# Editing a minibinder against a phage integrase SAM-like domain

The target was a phage integrase N-terminal SAM-like domain-containing protein from Bacteroidales.

Target sequence: MVKNLINEIEQAMLGSLNNEQLAQLRKVLDYTFRNIVVTEKDAVNAESNNQILVNNFISAKKVEGCSPNSIAYYRSTINNALIKLNKEVVHITTDDLRHYLNTYQSESGASMGHRTKRFFQWSGKMGERF

Starting binder: SEFRIIVDAERELRRATALIDLLREMARAVDDDPEARAEIRELIERAEAIRTFLMFVAFVEERLREAEERAQ

Structure prediction before any mutation:
């Protein structure tokens, strides 16, 4: 990623700088970017943006004193949900939440017996009374 | 970027918490029925996963609200 940016800058300057000046430019660019991570805006995806927020959430839970086992559970559980969401969580809608809940219940119901699926649906109706 | 209102995250979190509490009470009521207890434990595990995701969504919703307030 960083090397691609450096190459683009050098290509843009080919008509303006001689070989000695381009070499000096390359040294400056290499030094300047040595500790910097560069990503293309188009290469940034929903997963990368969501992971920043997941890390912030996890840091807050660590400050609250959550155990390492709870932290591992939170991260795994949230990442699984984000895969199913398949979008930036900052753009989540009420319909997205309903879809996630329905999809999760359907997949779980397929792996559970008829009693378990009916019981979960009945419990959901009880929750609506609140 | 446009902010989205994540409506109902806190309400859904309260519903999930109430469901988990109910399921735990039911599990105690059928403690001597292994089949029913196993089914209720599966429901509890899935409800806890839902609650965990809702906790995260509510966290994001709060952060978005704070960002909107600072932009005033």
């Amino acid at each position: 990623m960083v090397k691609n940016l450096i190459n683009e800058i050098e290509q843009a300057m080919l008509g303006s700088l001689n070989n000695e000046q381009l070499a000096q430019l390359r040294k400056v660019l290499d030094y300047t970017f040595r500790n910097i991570v560069v990503t293309e805006k188009d290469a940034v995806n929903a997963e990368s943006n969501n992971q920043i927020l997941v890390n912030n959430f996890i840091s807050a839970k660590k400050v609250e004193g959550c155990s390492p086992n709870s932290i591992a559970y939170y991260r795994s559980t949230i990442n699984n949900a984000l895969i199913k969401l398949n979008k930036e969580v900052v753009h989540i809608t009420t319909d997205d939440l309903r879809h996630y809940l329905n999809t999760y219940q359907s997949e779980s119901g397929a792996s559970m017996g008829h009693r378990t699926k009916r019981f979960f649906q009945w419990s959901g109706k009880m929750g609506e009374r609140f | 970027s446009e902010f989205r209102i994540i409506v109902d995250a806190e309400r859904e979190l309260r519903r999930a918490t109430a469901l988990i509490d109910l399921l735990r009470e039911m599990a105690r009521a059928v403690d001597d029925d292994p089949e029913a207890r196993a089914e209720i434990r599966e429901l509890i595990e899935r409800a806890e996963a839902i609650r965990t995701f809702l906790m995260f969504v509510a966290f994001v919703e709060e952060r978005l609200r704070e960002a909107e307030e600072r932009a005033q």

All structures and effects were predicted computationally, and none was measured by experiment.

## Design 1

The edits were p.Glu39Lys + p.Arg46Ser + p.Phe53Tyr + p.Phe59Leu, all in binder helix 2. Glu39 had formed a salt bridge with target Arg115, and Arg46 had met target Tyr104 and hydrogen-bonded to Ser108. Phe53 had rested against target Ala81, Leu82, Leu97 and Tyr100, and Phe59 against target Asn56 and Phe57.

Per the model, these edits probably lowered affinity greatly. No reliable pose emerged, and the starting design stayed. A hydroxyl in the largely nonpolar pocket around binder position 53 may have been costly, though no edit was isolated.

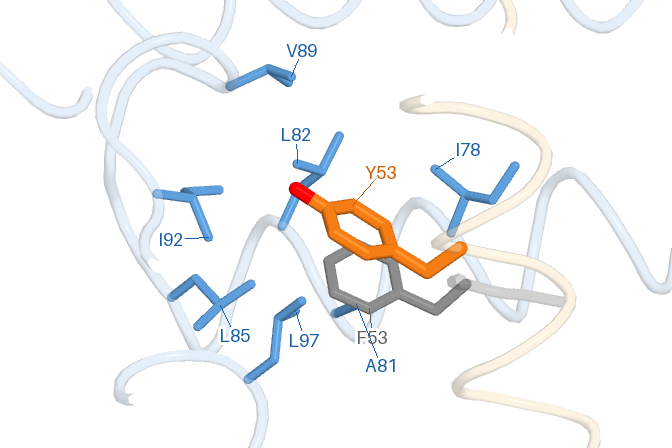
Close-up of p.Phe53Tyr near target Ala81, Leu82 and Leu97, with the old side chain gray, the new one orange and target residues blue. Dashes in these pictures mark polar contacts in a single prediction; a bond that most other predictions lack is treated as absent in the text.

## Design 2

The edits were p.Asp8His + p.Leu19Arg, in helix 1. Asp8 had grazed target Thr94, and Leu19 had leaned on target Ser123.

The predicted verdict was an improved binder, and both edits were carried forward. His8 made no lasting contact, and Arg19 only brushed target Phe119. The binder shifted, losing its Glu39 salt bridge and the contact of its Leu43 with target Phe119. These contacts did not explain the gain.

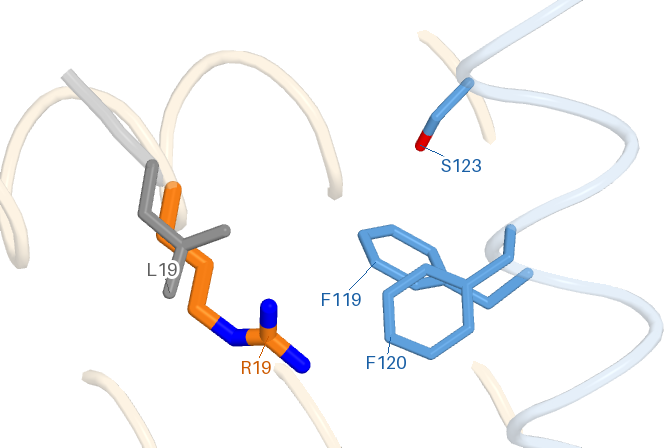
Close-up of p.Leu19Arg with target Phe119, Phe120 and Ser123.

## Design 3

This design combined p.Ile6Ala + p.Asp33Asn + p.Ala49Arg + p.Leu54Ile. Ile6 in helix 1 had made a backbone hydrogen bond to target Thr94, and loop residue Asp33 had skimmed target Arg118. In helix 2, Ala49 had bonded through its backbone to target Tyr73 and touched Tyr104, while Leu54 had met target Leu97.

The prediction was a large affinity loss, and Design 2 remained the best design so far. The complex could not be placed with confidence. Arginine may have been too bulky where alanine had sat close to two target tyrosines.

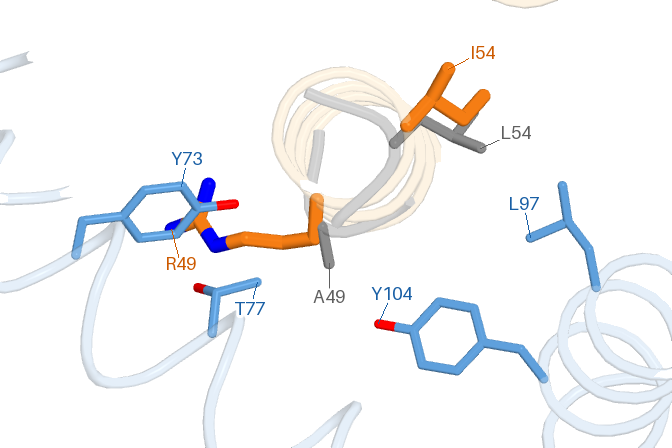
Close-up of p.Ala49Arg + p.Leu54Ile, laid onto the earlier pose, with target Tyr73, Leu97 and Tyr104.

## Design 4

The edits were p.Ile6Phe + p.Val7Ala + p.Arg19Tyr + p.Arg46Phe. In helix 1, Ile6 had bonded to target Thr94, Val7 had touched target Ile92, Thr93, Thr94 and Leu97, and Arg19 had grazed target Phe119. Arg46 in helix 2 had rested on target Tyr104.

The mutant was expected to bind less avidly than the best design so far and was dropped. Phe6 reached target Val90, Tyr19 met target Phe119 and Trp122, and Ala7 lost contact. Phe46 spread from target Leu101 to Phe119. The pose shifted, parting binder Ile50 from target Tyr104 and binder Phe53 from target Tyr100, so the new aromatic contacts may have displaced better ones.

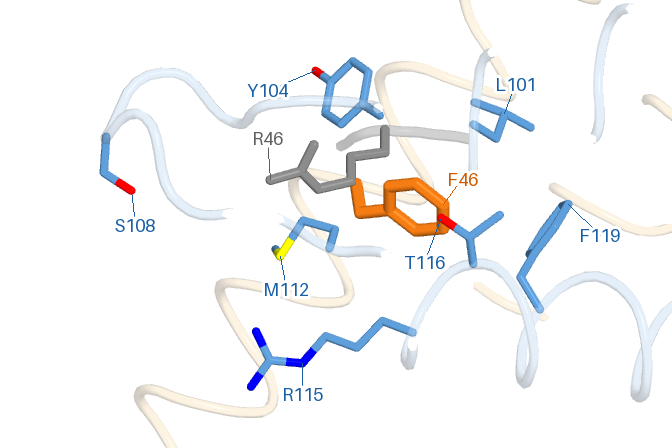
Close-up of p.Arg46Phe with target Leu101, Tyr104, Met112 and Phe119.

## Design 5

Helix 2 received p.Arg46Val + p.Val60Ser. Arg46 had lain against target Tyr104, and Val60 against target Leu53 and Val89.

The modelled variant associated less readily than the best design so far and was set aside. In a shifted pose, Val46 touched target Thr77, Leu101 and Tyr104 and made a backbone bond to target Tyr73, which binder Ala49 no longer did. Ser60 made no stable contact, perhaps being too small and polar for that nonpolar patch.

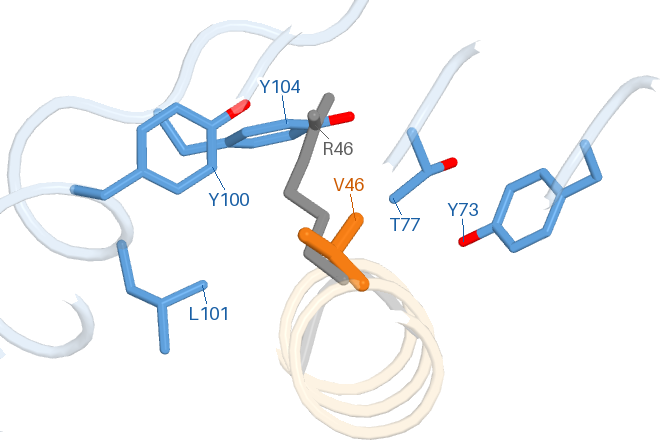
Close-up of p.Arg46Val, with the old binder laid onto the new pose, near target Tyr73, Leu101 and Tyr104.

## Design 6

The edits were p.Leu22Ala + p.Glu45Ala. Leu22 in helix 1 had lightly touched target Phe119, Ser123 and Met126, and Glu45 in helix 2 had skimmed target Tyr73.

Predicted binding was on par with the best design so far, which was retained. Ala22 grazed target Arg129, and Ala45 still grazed target Tyr73. Both original side chains had probably contributed little.

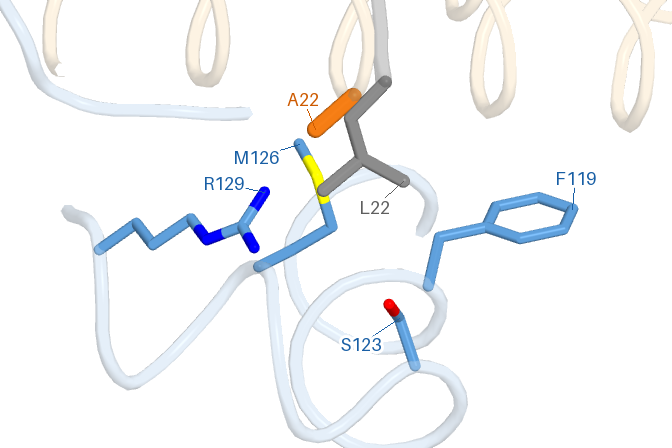
Close-up of p.Leu22Ala with target Phe119, Ser123, Met126 and Arg129.

## Design 7

Helix 2 received p.Thr52Val + p.Leu64Val. Thr52 had nestled among target Tyr73, Tyr74, Thr77 and Ile78, and Leu64 had met target Val90.

Per the model, the edits probably left affinity unchanged, and they were not kept. Val52 preserved threonine's contacts, suggesting that its branched shape mattered more than its hydroxyl. The shorter Val64 hardly reached target Val90.

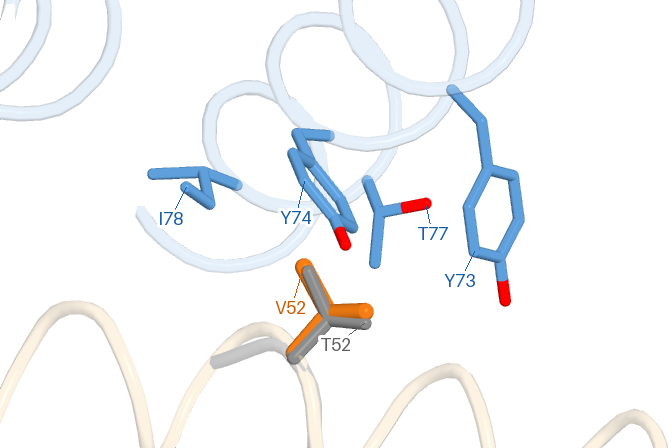
Close-up of p.Thr52Val with target Tyr73, Tyr74, Thr77 and Ile78.

## Design 8

The edits were p.Glu12Arg + p.Ala36Gly. Glu12 in helix 1 had brushed target Leu97 and Leu101, and Ala36 in helix 2 had touched target Trp122.

The computed verdict was an equivalent binder, so Design 2 stayed. Arg12 lay on target Leu97 but near the like charge of target Arg98, and Gly36 lost contact. Small gains and costs may have cancelled.

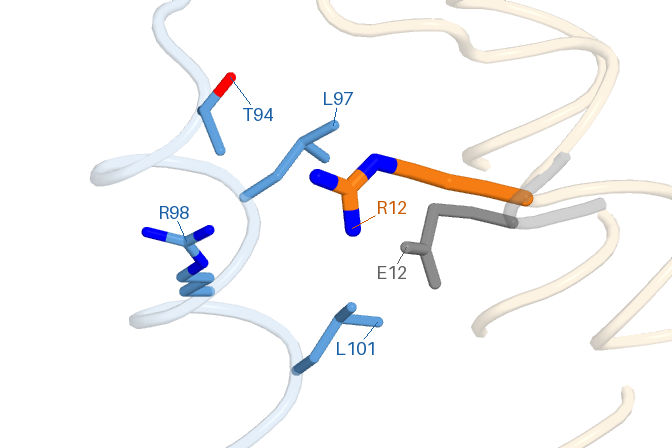
Close-up of p.Glu12Arg with target Leu97, Arg98 and Leu101.

## Design 9

This design carried p.Val30Met + p.Phe59Trp. Loop residue Val30 had touched target Trp122, and Phe59 in helix 2 had covered target Asn56 and Phe57.

Predicted affinity came out at parity, and neither edit was adopted. Met30 met target Phe119 instead. Trp59 kept the same partners, although binder Met55 left target Phe57. The site seemed to accept a larger ring without rewarding it.

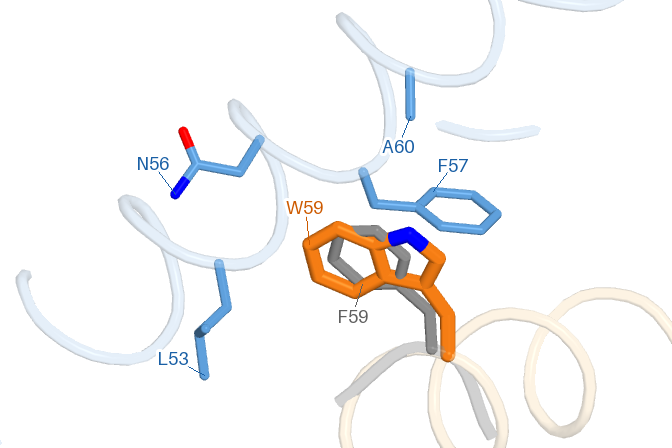
Close-up of p.Phe59Trp with target Asn56, Phe57 and Ala60.

## Design 10

Helix 1 received p.Val7Asp + p.Leu22Ile. Val7 had contacted target Ile92 through Thr94 and Leu97, while Leu22 had grazed target Phe119, Ser123 and Met126.

The mutant was expected to bind about as well as the best design so far, which stayed. Asp7 disengaged, and Ile22 brushed target Phe130. Binder Ile5 took up target Thr93 and Thr94, possibly compensating.

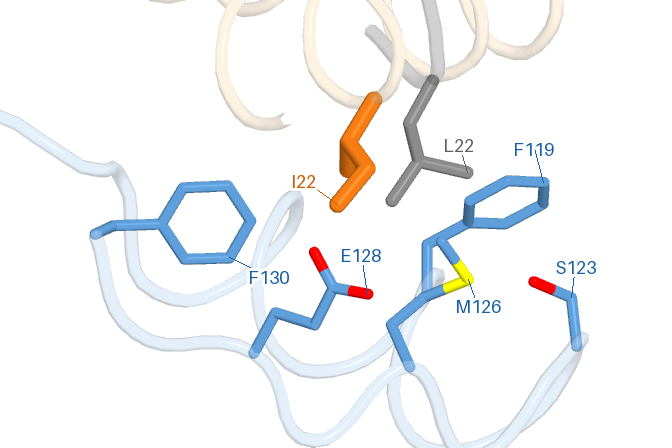
Close-up of p.Leu22Ile with target Phe119, Ser123, Met126 and Phe130.

## Design 11

The edits were p.Val7Pro + p.Asp33Gly + p.Phe53His + p.Leu64Gln. Val7 had touched the target stretch around Thr93, and Asp33 had skimmed target Arg118. Phe53 had sat against target Ala81, Leu82 and Tyr100, and Leu64 against target Val90.

The modelled variant associated far less readily and was discarded. The pose moved, His53 touched only target Leu97, and the other new residues made no lasting contact. Binder Arg46 and Ile50 left target Tyr104. Histidine probably suited the nonpolar pocket poorly, and proline may also have distorted helix 1.

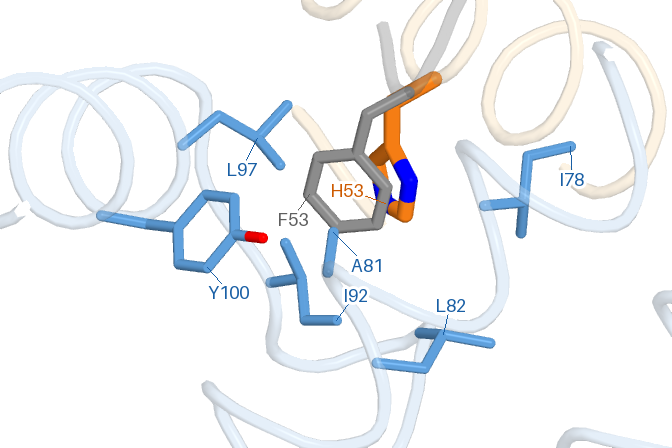
Close-up of p.Phe53His with target Ala81, Leu82, Leu97 and Tyr100.

## Design 12

This design combined p.Ser1Asn + p.Ile6Lys + p.Arg19Ala + p.Phe53Arg. Terminal Ser1 had been free of the target, Ile6 had bonded to target Thr94, and Arg19 had grazed target Phe119. Phe53 had occupied the target's Ala81, Leu82 and Tyr100 pocket.

Binding was predicted to be much looser, and Design 2 was retained. No dependable pose was found. Burying a charge at binder position 53 was a plausible cause, though the other edits could have contributed.

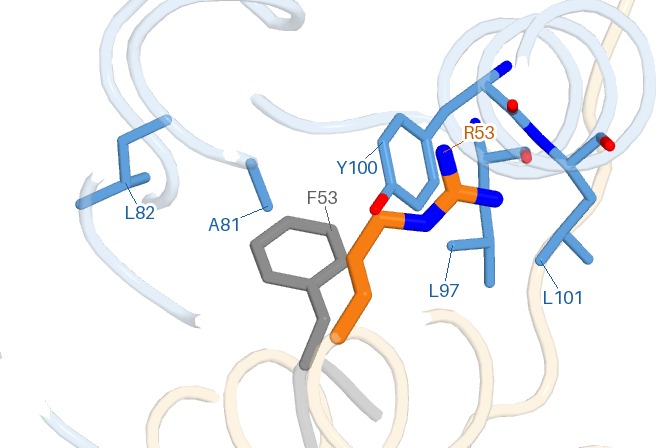
Close-up of p.Phe53Arg, laid onto the earlier pose, with target Ala81, Leu82, Leu97 and Tyr100.

## Design 13

The edits were p.Glu25Arg + p.Leu43Ala. Glu25 in helix 1 had touched target Met126, and Leu43 in helix 2 had touched target Met112.

Per the model, affinity probably did not change, and the edits were not kept. Both positions lost contact, but binder Glu39 reached target Met112, and binder Ala47 and Ile50 met target Phe130. These contacts may have made up the difference.

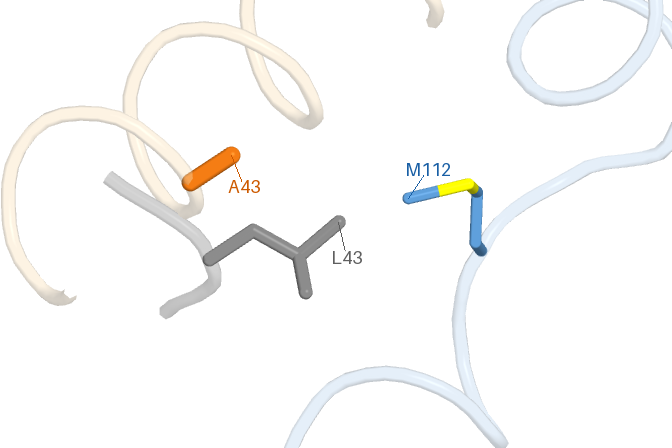
Close-up of p.Leu43Ala with target Met112.

## Design 14

Helix 2 received p.Arg46Trp + p.Glu48His + p.Phe59Leu + p.Leu64Met. The old residues had, respectively, rested on target Tyr104, grazed target Tyr73, covered target Asn56 and Phe57, and met target Val90.

The predicted verdict was an impaired binder, so Design 2 stayed. Trp46 added target Gln105, His48 and Met64 kept the old partners, and Leu59 held only target Phe57. Binder Phe53 traded target Leu82 for Leu85. Losing the ring at position 59 may have hurt, but the contacts gave no clear explanation.

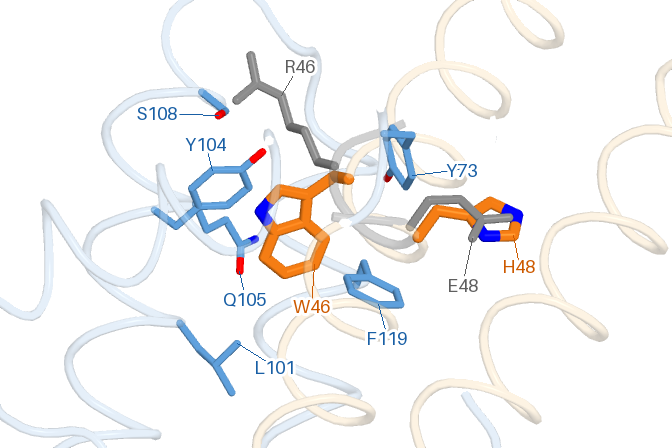
Close-up of p.Arg46Trp + p.Glu48His with target Tyr73, Tyr104 and Gln105.

## Design 15

The edits were p.Ile5Arg + p.Met26Glu in helix 1 with p.Ala36Arg + p.Glu61Phe in helix 2. Ile5 and Glu61 had made no stable contact. Met26 had touched target Phe119, Trp122 and Met126, and Ala36 had touched target Trp122.

The prediction was an affinity gain, and this became the best design so far. The pose shifted, and Glu26 disengaged. Arg5 hydrogen-bonded to the backbone of target Val90 and Ile92, Arg36 bonded to target Thr116, and Phe61 covered target Ile92. Binder His8 settled on target Thr94 and Leu97. Long hydrogen-bond donors and a ring against a nonpolar side chain plausibly helped, but the credit could not be divided.

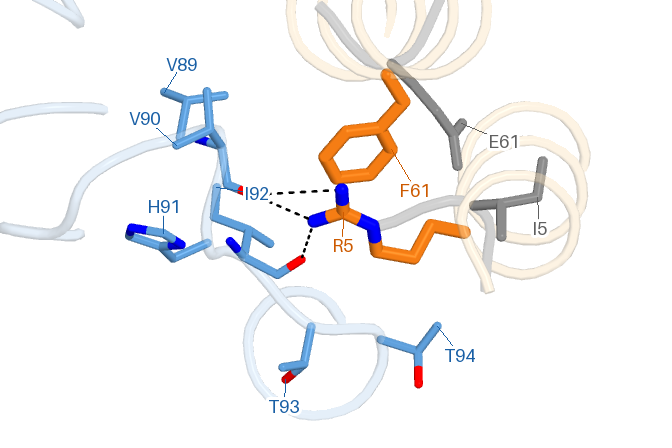
Close-up of p.Ile5Arg + p.Glu61Phe with target Val90, His91 and Ile92.

## Design 16

Helix 2 received p.Glu39Arg + p.Leu43Phe + p.Phe53Leu + p.Phe59Gln. Glu39 had skimmed target Ser111 and Gly113, and Leu43 had met target Met112, Thr116 and Phe120. Phe53 had occupied its pocket, and Phe59 had covered target Asn56, Phe57 and Ala60.

The mutant was expected to bind far less avidly than Design 15 and was dropped. Arg39 made no contact, Phe43 met only target Phe119, and Gln59 only target Phe57. Leu53 touched target Ile78, Ala81 and Tyr100 but not Leu82. The pose shifted, and binder Arg5 lost its bond to target Ile92. Removing both original rings probably loosened the fit.

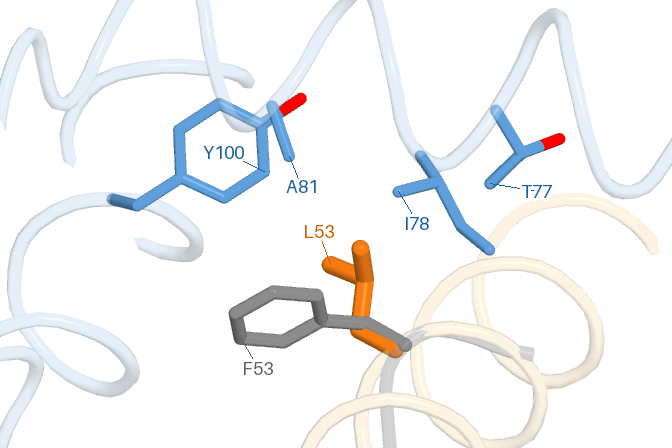
Close-up of p.Phe53Leu, with the old binder laid onto the new pose, near target Ile78, Ala81 and Tyr100.

## Design 17

The edits were p.Asp31Pro + p.Val57Ile. Neither Asp31 in the loop nor Val57 in helix 2 had held the target steadily.

The modelled variant associated about as readily as the best design so far, which stayed. Pro31 remained clear of the target, and Ile57 just reached target Val89 and Ile92, probably too lightly to matter.

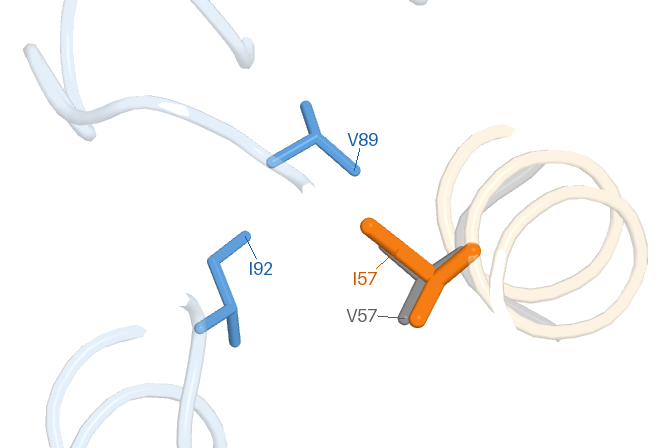
Close-up of p.Val57Ile with target Val89 and Ile92.

## Design 18

This design combined p.Leu23Val + p.Leu43Gln + p.Glu48Asp + p.Met55Gln. Leu23 in helix 1 had met target Phe119. In helix 2, Leu43 had touched target Met112, Thr116 and Phe120, Glu48 had grazed target Tyr73, and Met55 had lain on target Phe57.

Binding was predicted to be looser, and Design 15 was retained. Val23 lost contact, Gln43 only brushed target Phe119, and binder Arg36 lost its hydrogen bond. Gln55 stayed on target Phe57, while Asp48 bonded to target Tyr73. That new bond apparently could not offset the losses.

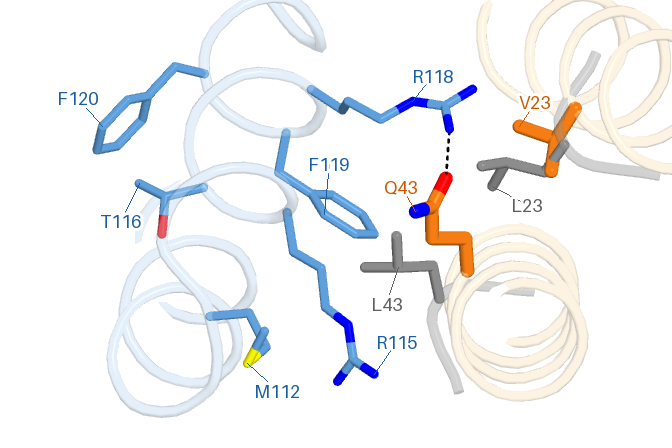
Close-up of p.Leu43Gln + p.Leu23Val with target Met112, Thr116, Phe119 and Phe120.

## Design 19

Helix 2 received p.Arg36Asn + p.Thr52Tyr. Arg36 had bonded to target Thr116, and Thr52 had fitted among target Tyr73, Tyr74, Thr77 and Ile78.

Per the model, the edits probably lowered affinity sharply, and they were discarded. Asn36 bonded to target Arg115 instead. Tyr52 missed target Ile78, and binder Ala49 lost its backbone bond to target Tyr73. A large ring may have crowded a niche that had accepted threonine and valine, though its effect was not isolated.

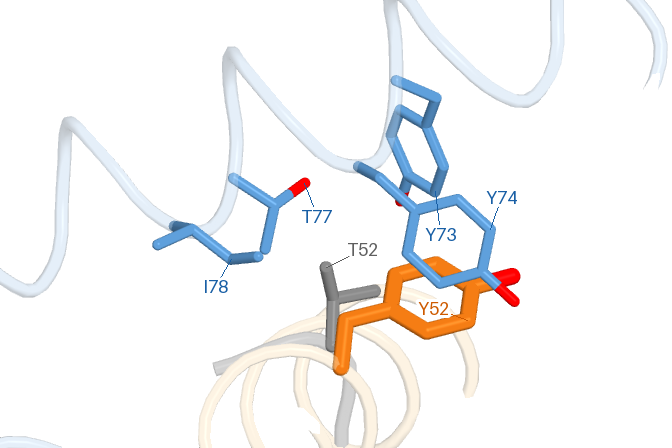
Close-up of p.Thr52Tyr with target Tyr73, Tyr74, Thr77 and Ile78.

## The final design

Design 15 was the best overall, with a confidently modelled interface and better predicted binding than the start. It carried p.Ile5Arg + p.Asp8His + p.Leu19Arg + p.Met26Glu + p.Ala36Arg + p.Glu61Phe.

Final binder: SEFRRIVHAERELRRATARIDLLREEARAVDDDPERRAEIRELIERAEAIRTFLMFVAFVFERLREAEERAQ

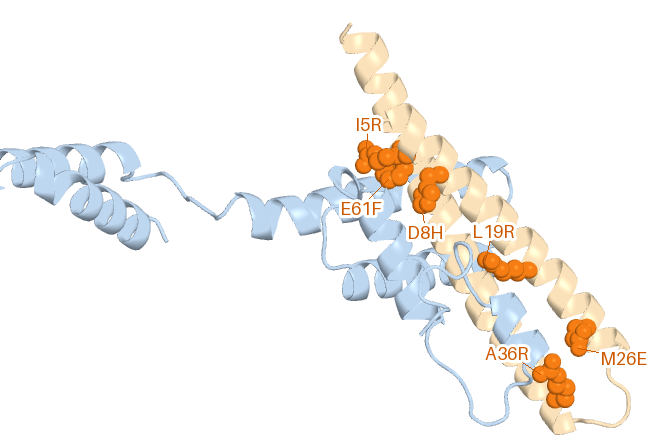
The whole final complex, with the target pale blue, the binder pale orange and side chains that differ from the start as orange spheres.

## What the predictions favored

The predictions favored a largely nonpolar face on binder helix 2. Phe53 sat against target Ala81, Leu82 and Tyr100. Binder Phe56, never edited, lay among target Leu53, Val54, Phe57, Ile78, Leu82 and Val89. Around this core, the binder did best with small residues at 49 and 52 near target Tyr73, an aromatic ring at 59 over target Phe57, and nonpolar side chains at 50, 54, 55, 60 and 64.

At the edges, the favored combination placed binder Arg5 at the backbone of target Val90 and Ile92, binder Phe61 on target Ile92, and binder Arg36 at target Thr116. In that pose, binder Leu23 and Leu43 met target Phe119 and Phe120, respectively.

The predictions argued most against replacing binder Phe53, since every design that did so fared far worse. They also disfavored bulk at binder positions 49 and 52, serine at 60, and replacing binder Ile6 or Arg46. All these edits came with others, so each warning remained an inference. Added contacts tended not to help when those of the helix 2 core were disturbed.